A tyrosine on a loop is the most distinctive residue of this site, an aromatic ring beside helices that carry leucines, histidines, glycines and charged side chains. The target is a bacterial HPt domain-containing protein, and the binder is an 81-residue minibinder. Every structure and binding outcome here is a computational prediction, and none comes from an assay.

Target: MFDNIFDWNLAISRAGGNKDLAHELTGLLAETIKELKPKISEAWASGQIDIASQLTHKLHGGVAYTGAQALQAAAKKFEQATKAGSKDASTYEELYNAMLAFETFVKELD

Starting binder: SEDRKDYVIIFAAAMYLAFENDEPLPASDINDVFEEAKEQAENREEKIEKAAELLKEKGLLDVDKEEFKEEAEEALKKLDR

Predicted structure:
């Protein structure tokens, strides 16, 4: 169920083979999402697509060094669309769902 | 442990700023920088500052010391949540 949401082999590789570090960085991403998800949603809902893009860029930087492949792809896609001025809701919905899926994944790591 | 926290926040800051600068930064280089900074520093703040200095001196990441410190402190706040 979670294999396409998170790849532990990739996360460990990005952490230089350090399993404990990969786990810590995954927790940092979860905390980053707690901060950024409501801000991205508010910016999008109020039509502030430049701000939504900016916040997603910050999220993208945090996810790029973990194993959250689905979230990484969704963040990149949404950021690219909003930089191009698109108001297409489908990339936003994909990003929001990917953040929720990652949060569910993190809750079940225990 | 405090050493693990120090390493995680320095690693996170370095990786994020490498992403911002579009500069490749191998994880092993960050580890080497952290170990050297740890030998030369007496507390967390000094470790962070020395790591930033070493990254720049070694040509690994073109980073401002204050920017690096801000990113590491942001990561620390998230770890402590």

The binder meets the target mainly through its first and fourth helices. Each variant is built on the best design so far, the incumbent, and compared with it. Edits always name binder residues.

In the model, M15->I renders the binder less sticky toward the target. Both side chains lie against target Y65 from the first helix, so contacts do not explain the loss. Isoleucine's branch near the backbone may fit poorly here.

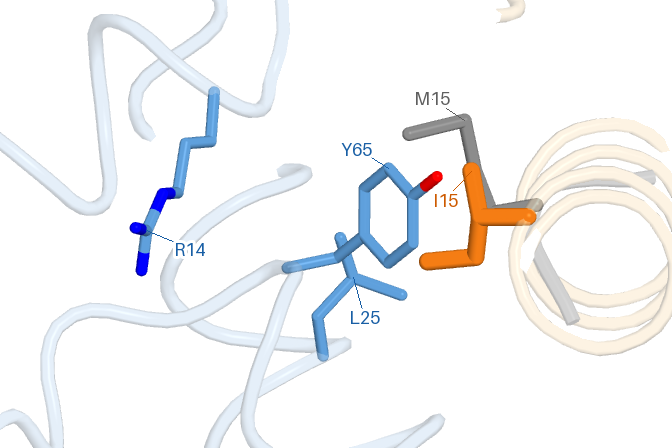
M15->I near target R14, L25 and Y65, with the old side chain gray, the new one orange and target residues blue. In every panel, a dashed line is a polar contact in that particular model; only those that persist from model to model count as bonds in the text.

The predicted affinity of M15->L/E74->D/L79->E comes out behind the incumbent's. L15 still meets target Y65, and D74 keeps the salt bridge to target K58. On the fourth helix, E79 puts a carboxylate against target L28 and near acidic E24, a plausible but unisolated cause.

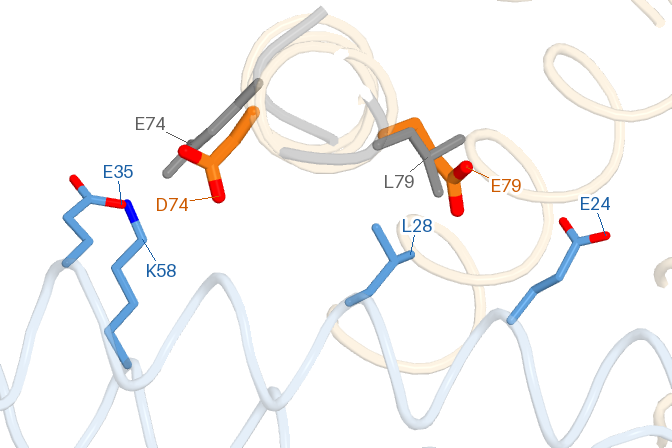
L79->E and E74->D with target E24, L28, E35 and K58.

Following A18->V/A75->G/R81->H, the target is predicted to be bound far worse. V18 only grazes target Y65, G75 nearly loses target L28, and the terminal H81 gives up arginine's salt bridge to target E31. Glycine may also loosen the fourth helix.

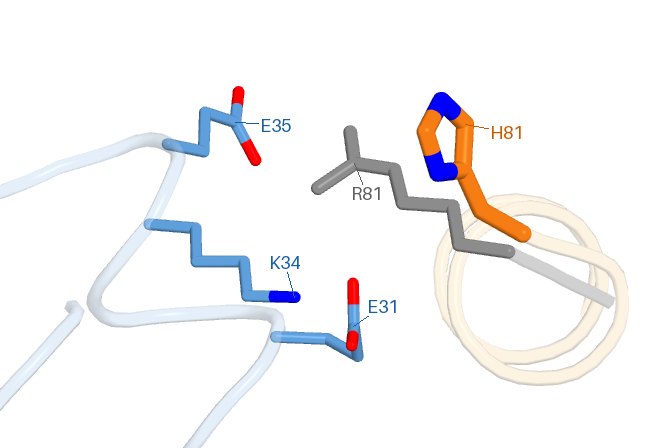
R81->H with target E31, K34 and E35.

What F11->D/E20->S/E74->K does to predicted binding is weaken it greatly, leaving no reliable pose. F11 had rested on target A15, L21 and L25, a greasy patch ill suited to aspartate. E20 had hydrogen-bonded to target H57, and K74 reverses a charge that paired with target K58. All three edits could contribute.

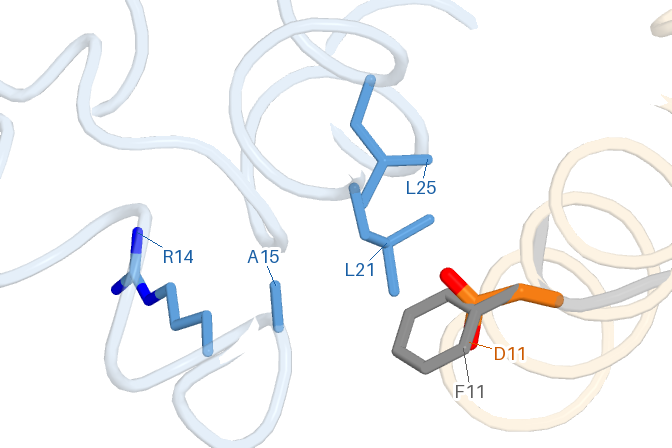
F11->D, laid onto the incumbent's pose, with target R14, A15, L21 and L25.

A18->I/E20->F/K78->A renders the modelled binder far less sticky. Neither I18 nor F20 finds a steady partner, and the bond to target H57 goes. K78 had lain along target L28, E31 and T32, hydrogen-bonding to T32 and pairing with E35. Alanine reaches only E31.

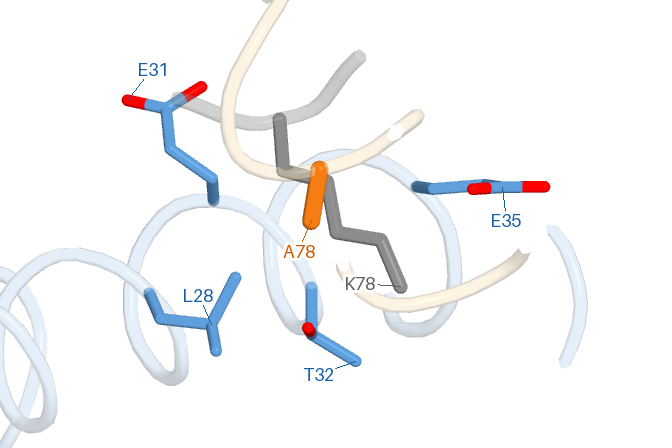
K78->A with target L28, E31, T32 and E35.

The computed affinity of R4->I/E74->D/A75->I comes out about even. I4, early in the first helix, touches target D20 without arginine's salt bridge, D74 loses target K58, and I75 stays on target L28. New contacts, including one from binder Y16 to target T32, may compensate.

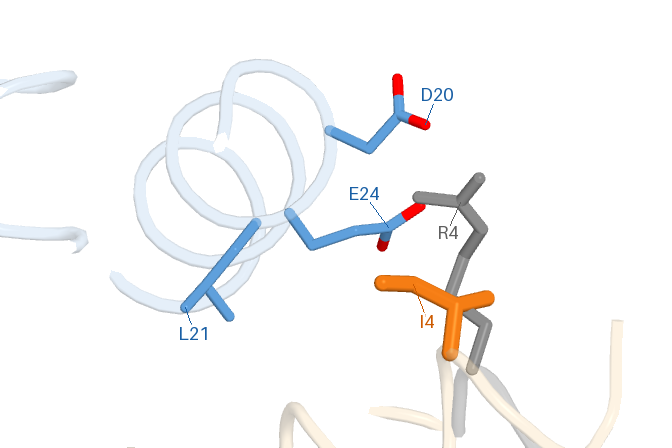
R4->I with target D20, L21 and E24.

Following A18->S/E20->S/R81->K, the target is expected to be bound worse. S18 has no steady partner, while S20 and K81 merely brush target H57 and E31, losing a hydrogen bond and a salt bridge. Binder F19 also slips off target H57.

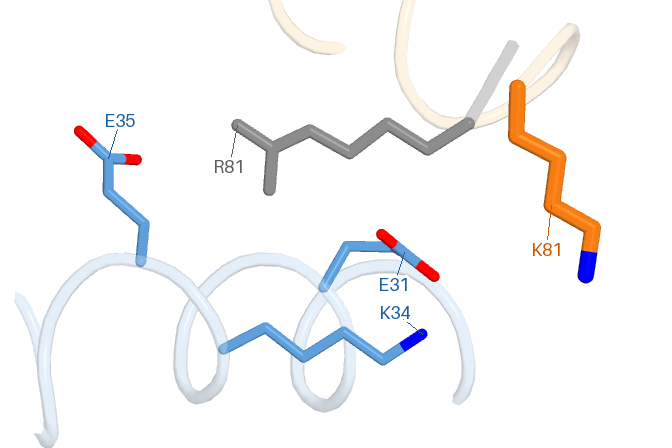
R81->K with target E31, K34 and E35.

What Y7->L does to predicted binding is leave it much as it is. Leucine covers target L21 from the first helix as tyrosine did, so the ring and hydroxyl seem dispensable.

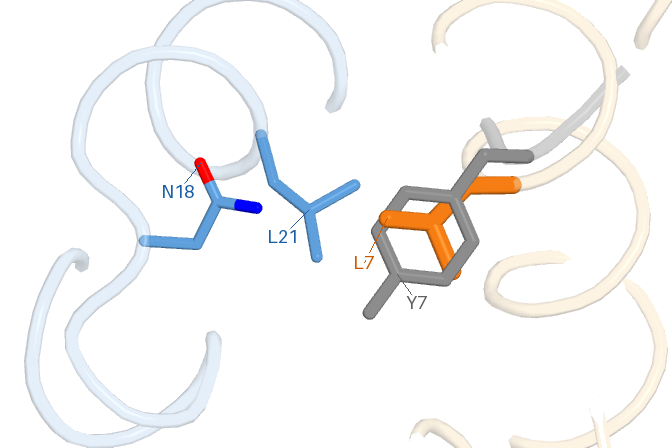
Y7->L with target N18 and L21.

R4->L/M15->A/E20->D renders the modelled binder no more or less sticky. L4 lies against target D20 and E24 without a salt bridge, A15 still touches target Y65, and binder D20 keeps the hydrogen bond to target H57. In this company, position 15 tolerates a small side chain.

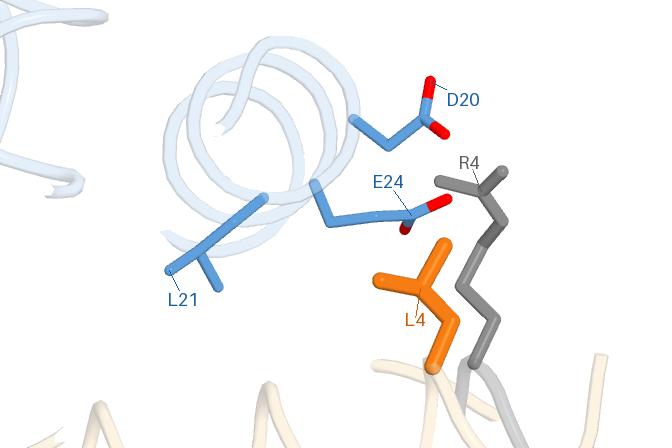
R4->L with target D20, L21 and E24.

The predicted affinity of R81->S comes out about even. Serine replaces the salt bridge to target E31 with a hydrogen bond, suggesting that the terminus needs no positive charge. The starting design remains the incumbent.

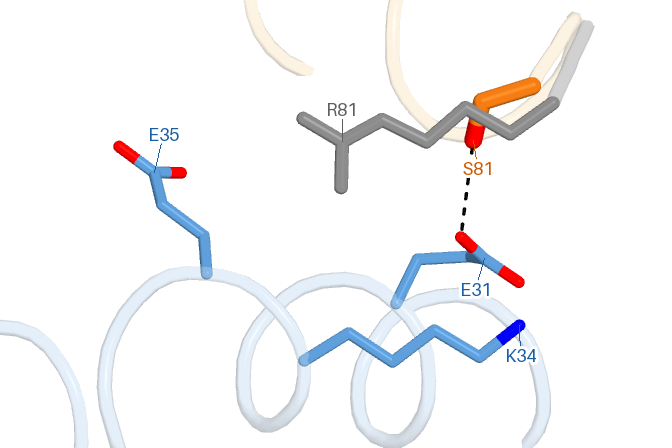
R81->S with target E31, K34 and E35.

Following Y16->Q, the target is predicted to be bound better, and this variant becomes the incumbent. Tyrosine, on the first helix, simply rested on target K58 and G61. Glutamine keeps those contacts and hydrogen-bonds to the backbone of target K58 and G62. Glycines leave main chain accessible, which probably suits a slender amide. The gain comes although binder E20 loses its bond to target H57.

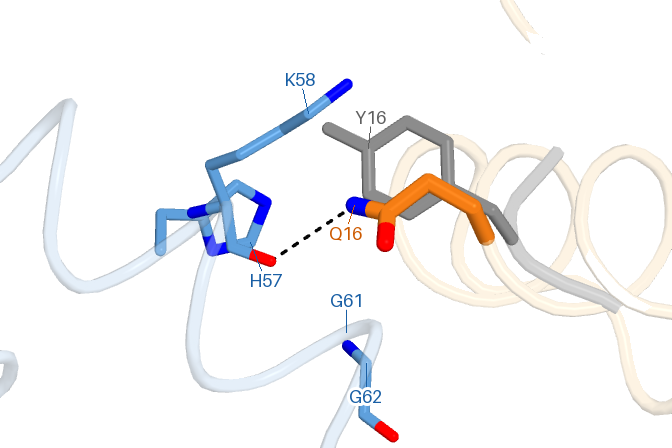
Y16->Q with target H57, K58, G61 and G62.

What E20->D does to computed binding is leave it about unchanged. The shorter acid restores the hydrogen bond to target H57, but binder Q16 loses its bond to the target K58 backbone. The two effects may cancel.

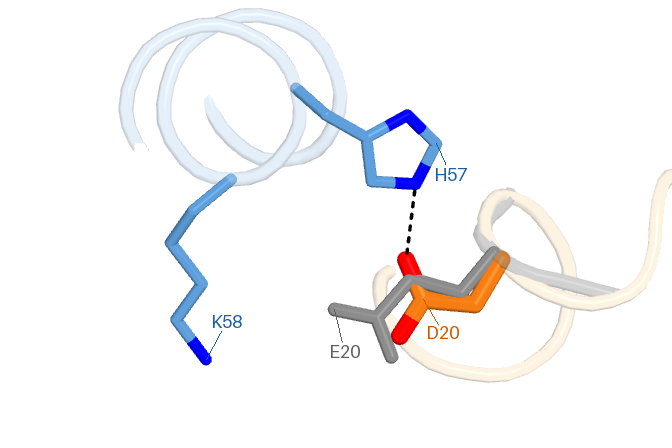
E20->D with target H57 and K58.

M15->A/Q16->M/F19->G renders the modelled binder less sticky. A15 keeps target Y65, but M16 touches target G62 without the amide's hydrogen bonds. G19 removes the ring that spread from the first helix across target H57, H60, G61 and A64. Either loss could matter.

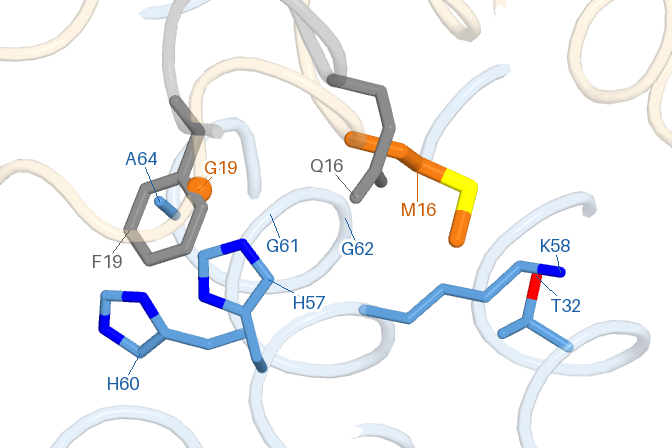
Q16->M and F19->G with target T32, H57, K58, H60, G61, G62 and A64.

The predicted affinity of F19->Y comes out behind. Tyrosine covers the same surface and adds a hydrogen bond to target H60, but binder Q16 no longer packs against target K58. Accommodating the hydroxyl may cost more than its bond returns.

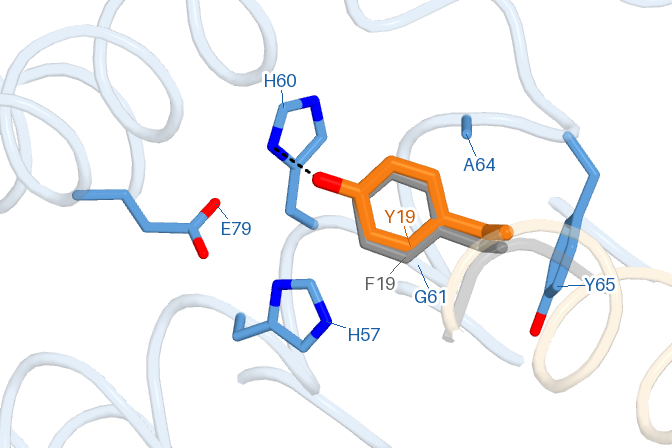
F19->Y with target H57, H60, G61, A64, Y65 and E79.

Following F11->Y/F19->W, the target is expected to be bound far worse. Y11 hydrogen-bonds to the backbone of target R14 and keeps L21 and L25, but leaves A15. W19 retains phenylalanine's partners, while binder Q16 again loses its packing on target K58. The larger side chains may disturb the fit, though their effects cannot be separated.

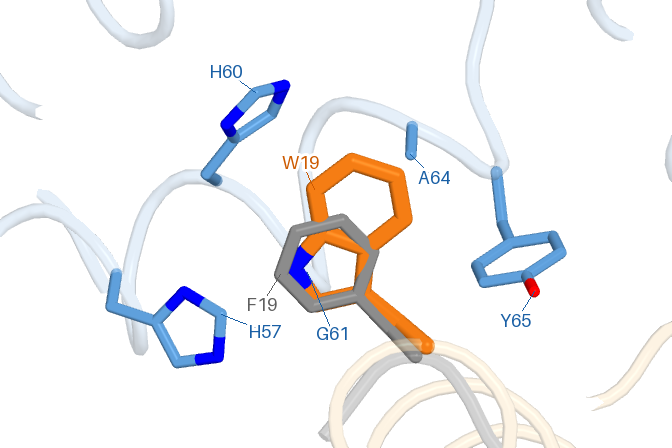
F19->W with target H57, H60, G61, A64 and Y65.

What R4->L/K56->R does to predicted binding is strengthen it, and both edits join the incumbent. R4, here paired with target E24, gives way to a leucine lying against target D20 and E24. Position 56, on the third helix, has no steady target contact before or after. Packing may outweigh an exposed salt bridge, but neither edit is tested alone.

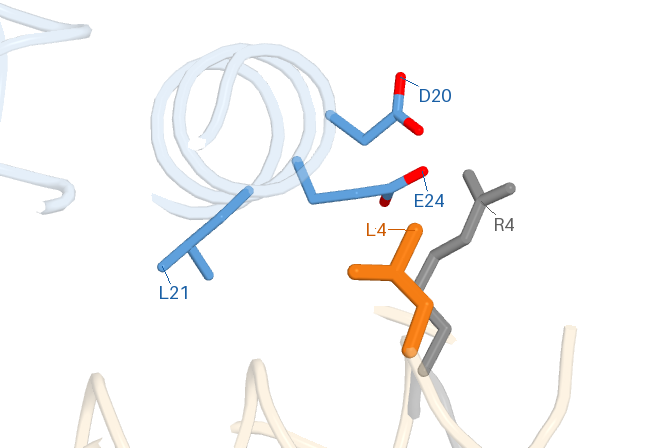
R4->L with target D20, L21 and E24.

Y7->L/E20->D/A75->V renders the modelled binder stickier, and all three edits are carried forward. L7 stays on target L21, binder D20 bonds to target H57, and V75 offers target L28 more hydrocarbon than alanine did. Binder L4 gains target L21 and binder F11 gains target A15 and Y65, though Q16 loses its bond to the target K58 backbone. The first two edits were each neutral in earlier designs, which points to valine or to the combination.

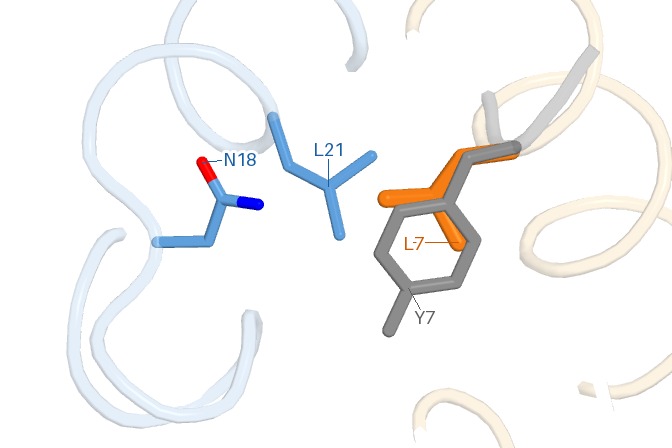
Y7->L with target N18 and L21.

The computed affinity of F11->H/Q16->Y comes out behind, so the incumbent stands. The smaller, more polar H11 keeps target L21 and L25 but loses A15 and Y65. Y16 forfeits the hydrogen bond to the target G62 backbone, consistent with the earlier preference for glutamine.

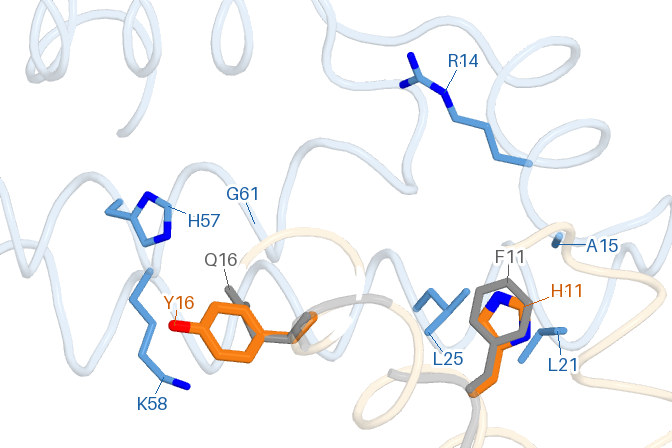
F11->H and Q16->Y with target R14, A15, L21, L25, H57, K58 and G61.

The best design overall carries R4->L/Y7->L/Y16->Q/E20->D/K56->R/A75->V. It is predicted to bind far better than the start, with a confidently modelled interface.

Final binder: SEDLKDLVIIFAAAMQLAFDNDEPLPASDINDVFEEAKEQAENREEKIEKAAELLREKGLLDVDKEEFKEEAEEVLKKLDR

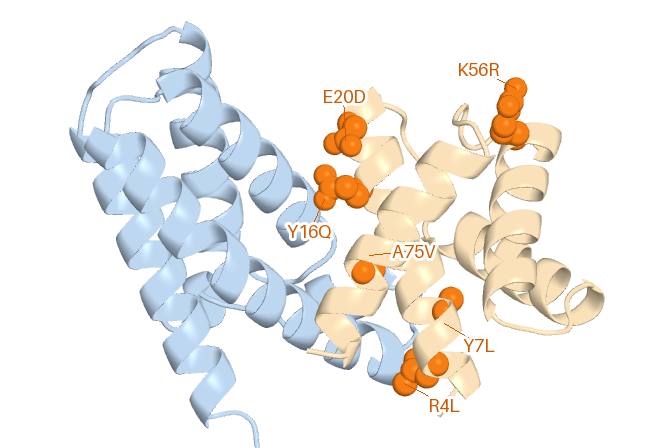
The final complex, with the target pale blue, the binder pale orange and side chains that differ from the start as orange spheres.

The predictions favor a nonpolar face on the binder's first helix. L4, L7 and V8 gather around target L21, F11 spans target A15, L21, L25 and Y65, and M15 rests on Y65. Along the target's histidine and glycine stretch, they favor glutamine at binder position 16 to reach the backbone, phenylalanine at 19 to cover H57, H60 and G61, and aspartate at 20 to bond with H57. On the fourth helix, the favored design places valine at 75 against target L28, glutamates at 71 and 74 beside target K58, and lysine at 78 reaching target T32 and E35.

The predictions disfavor isoleucine at binder position 15 and tyrosine at 19, each tested alone. With less certainty, because the edits came in groups, they also disfavor polar replacements for F11, glycine at 19 or 75, tryptophan at 19, alanine at 78 and an acid at 79. An added hydrogen bond is not enough by itself, and seems to help most when the surrounding packing is preserved.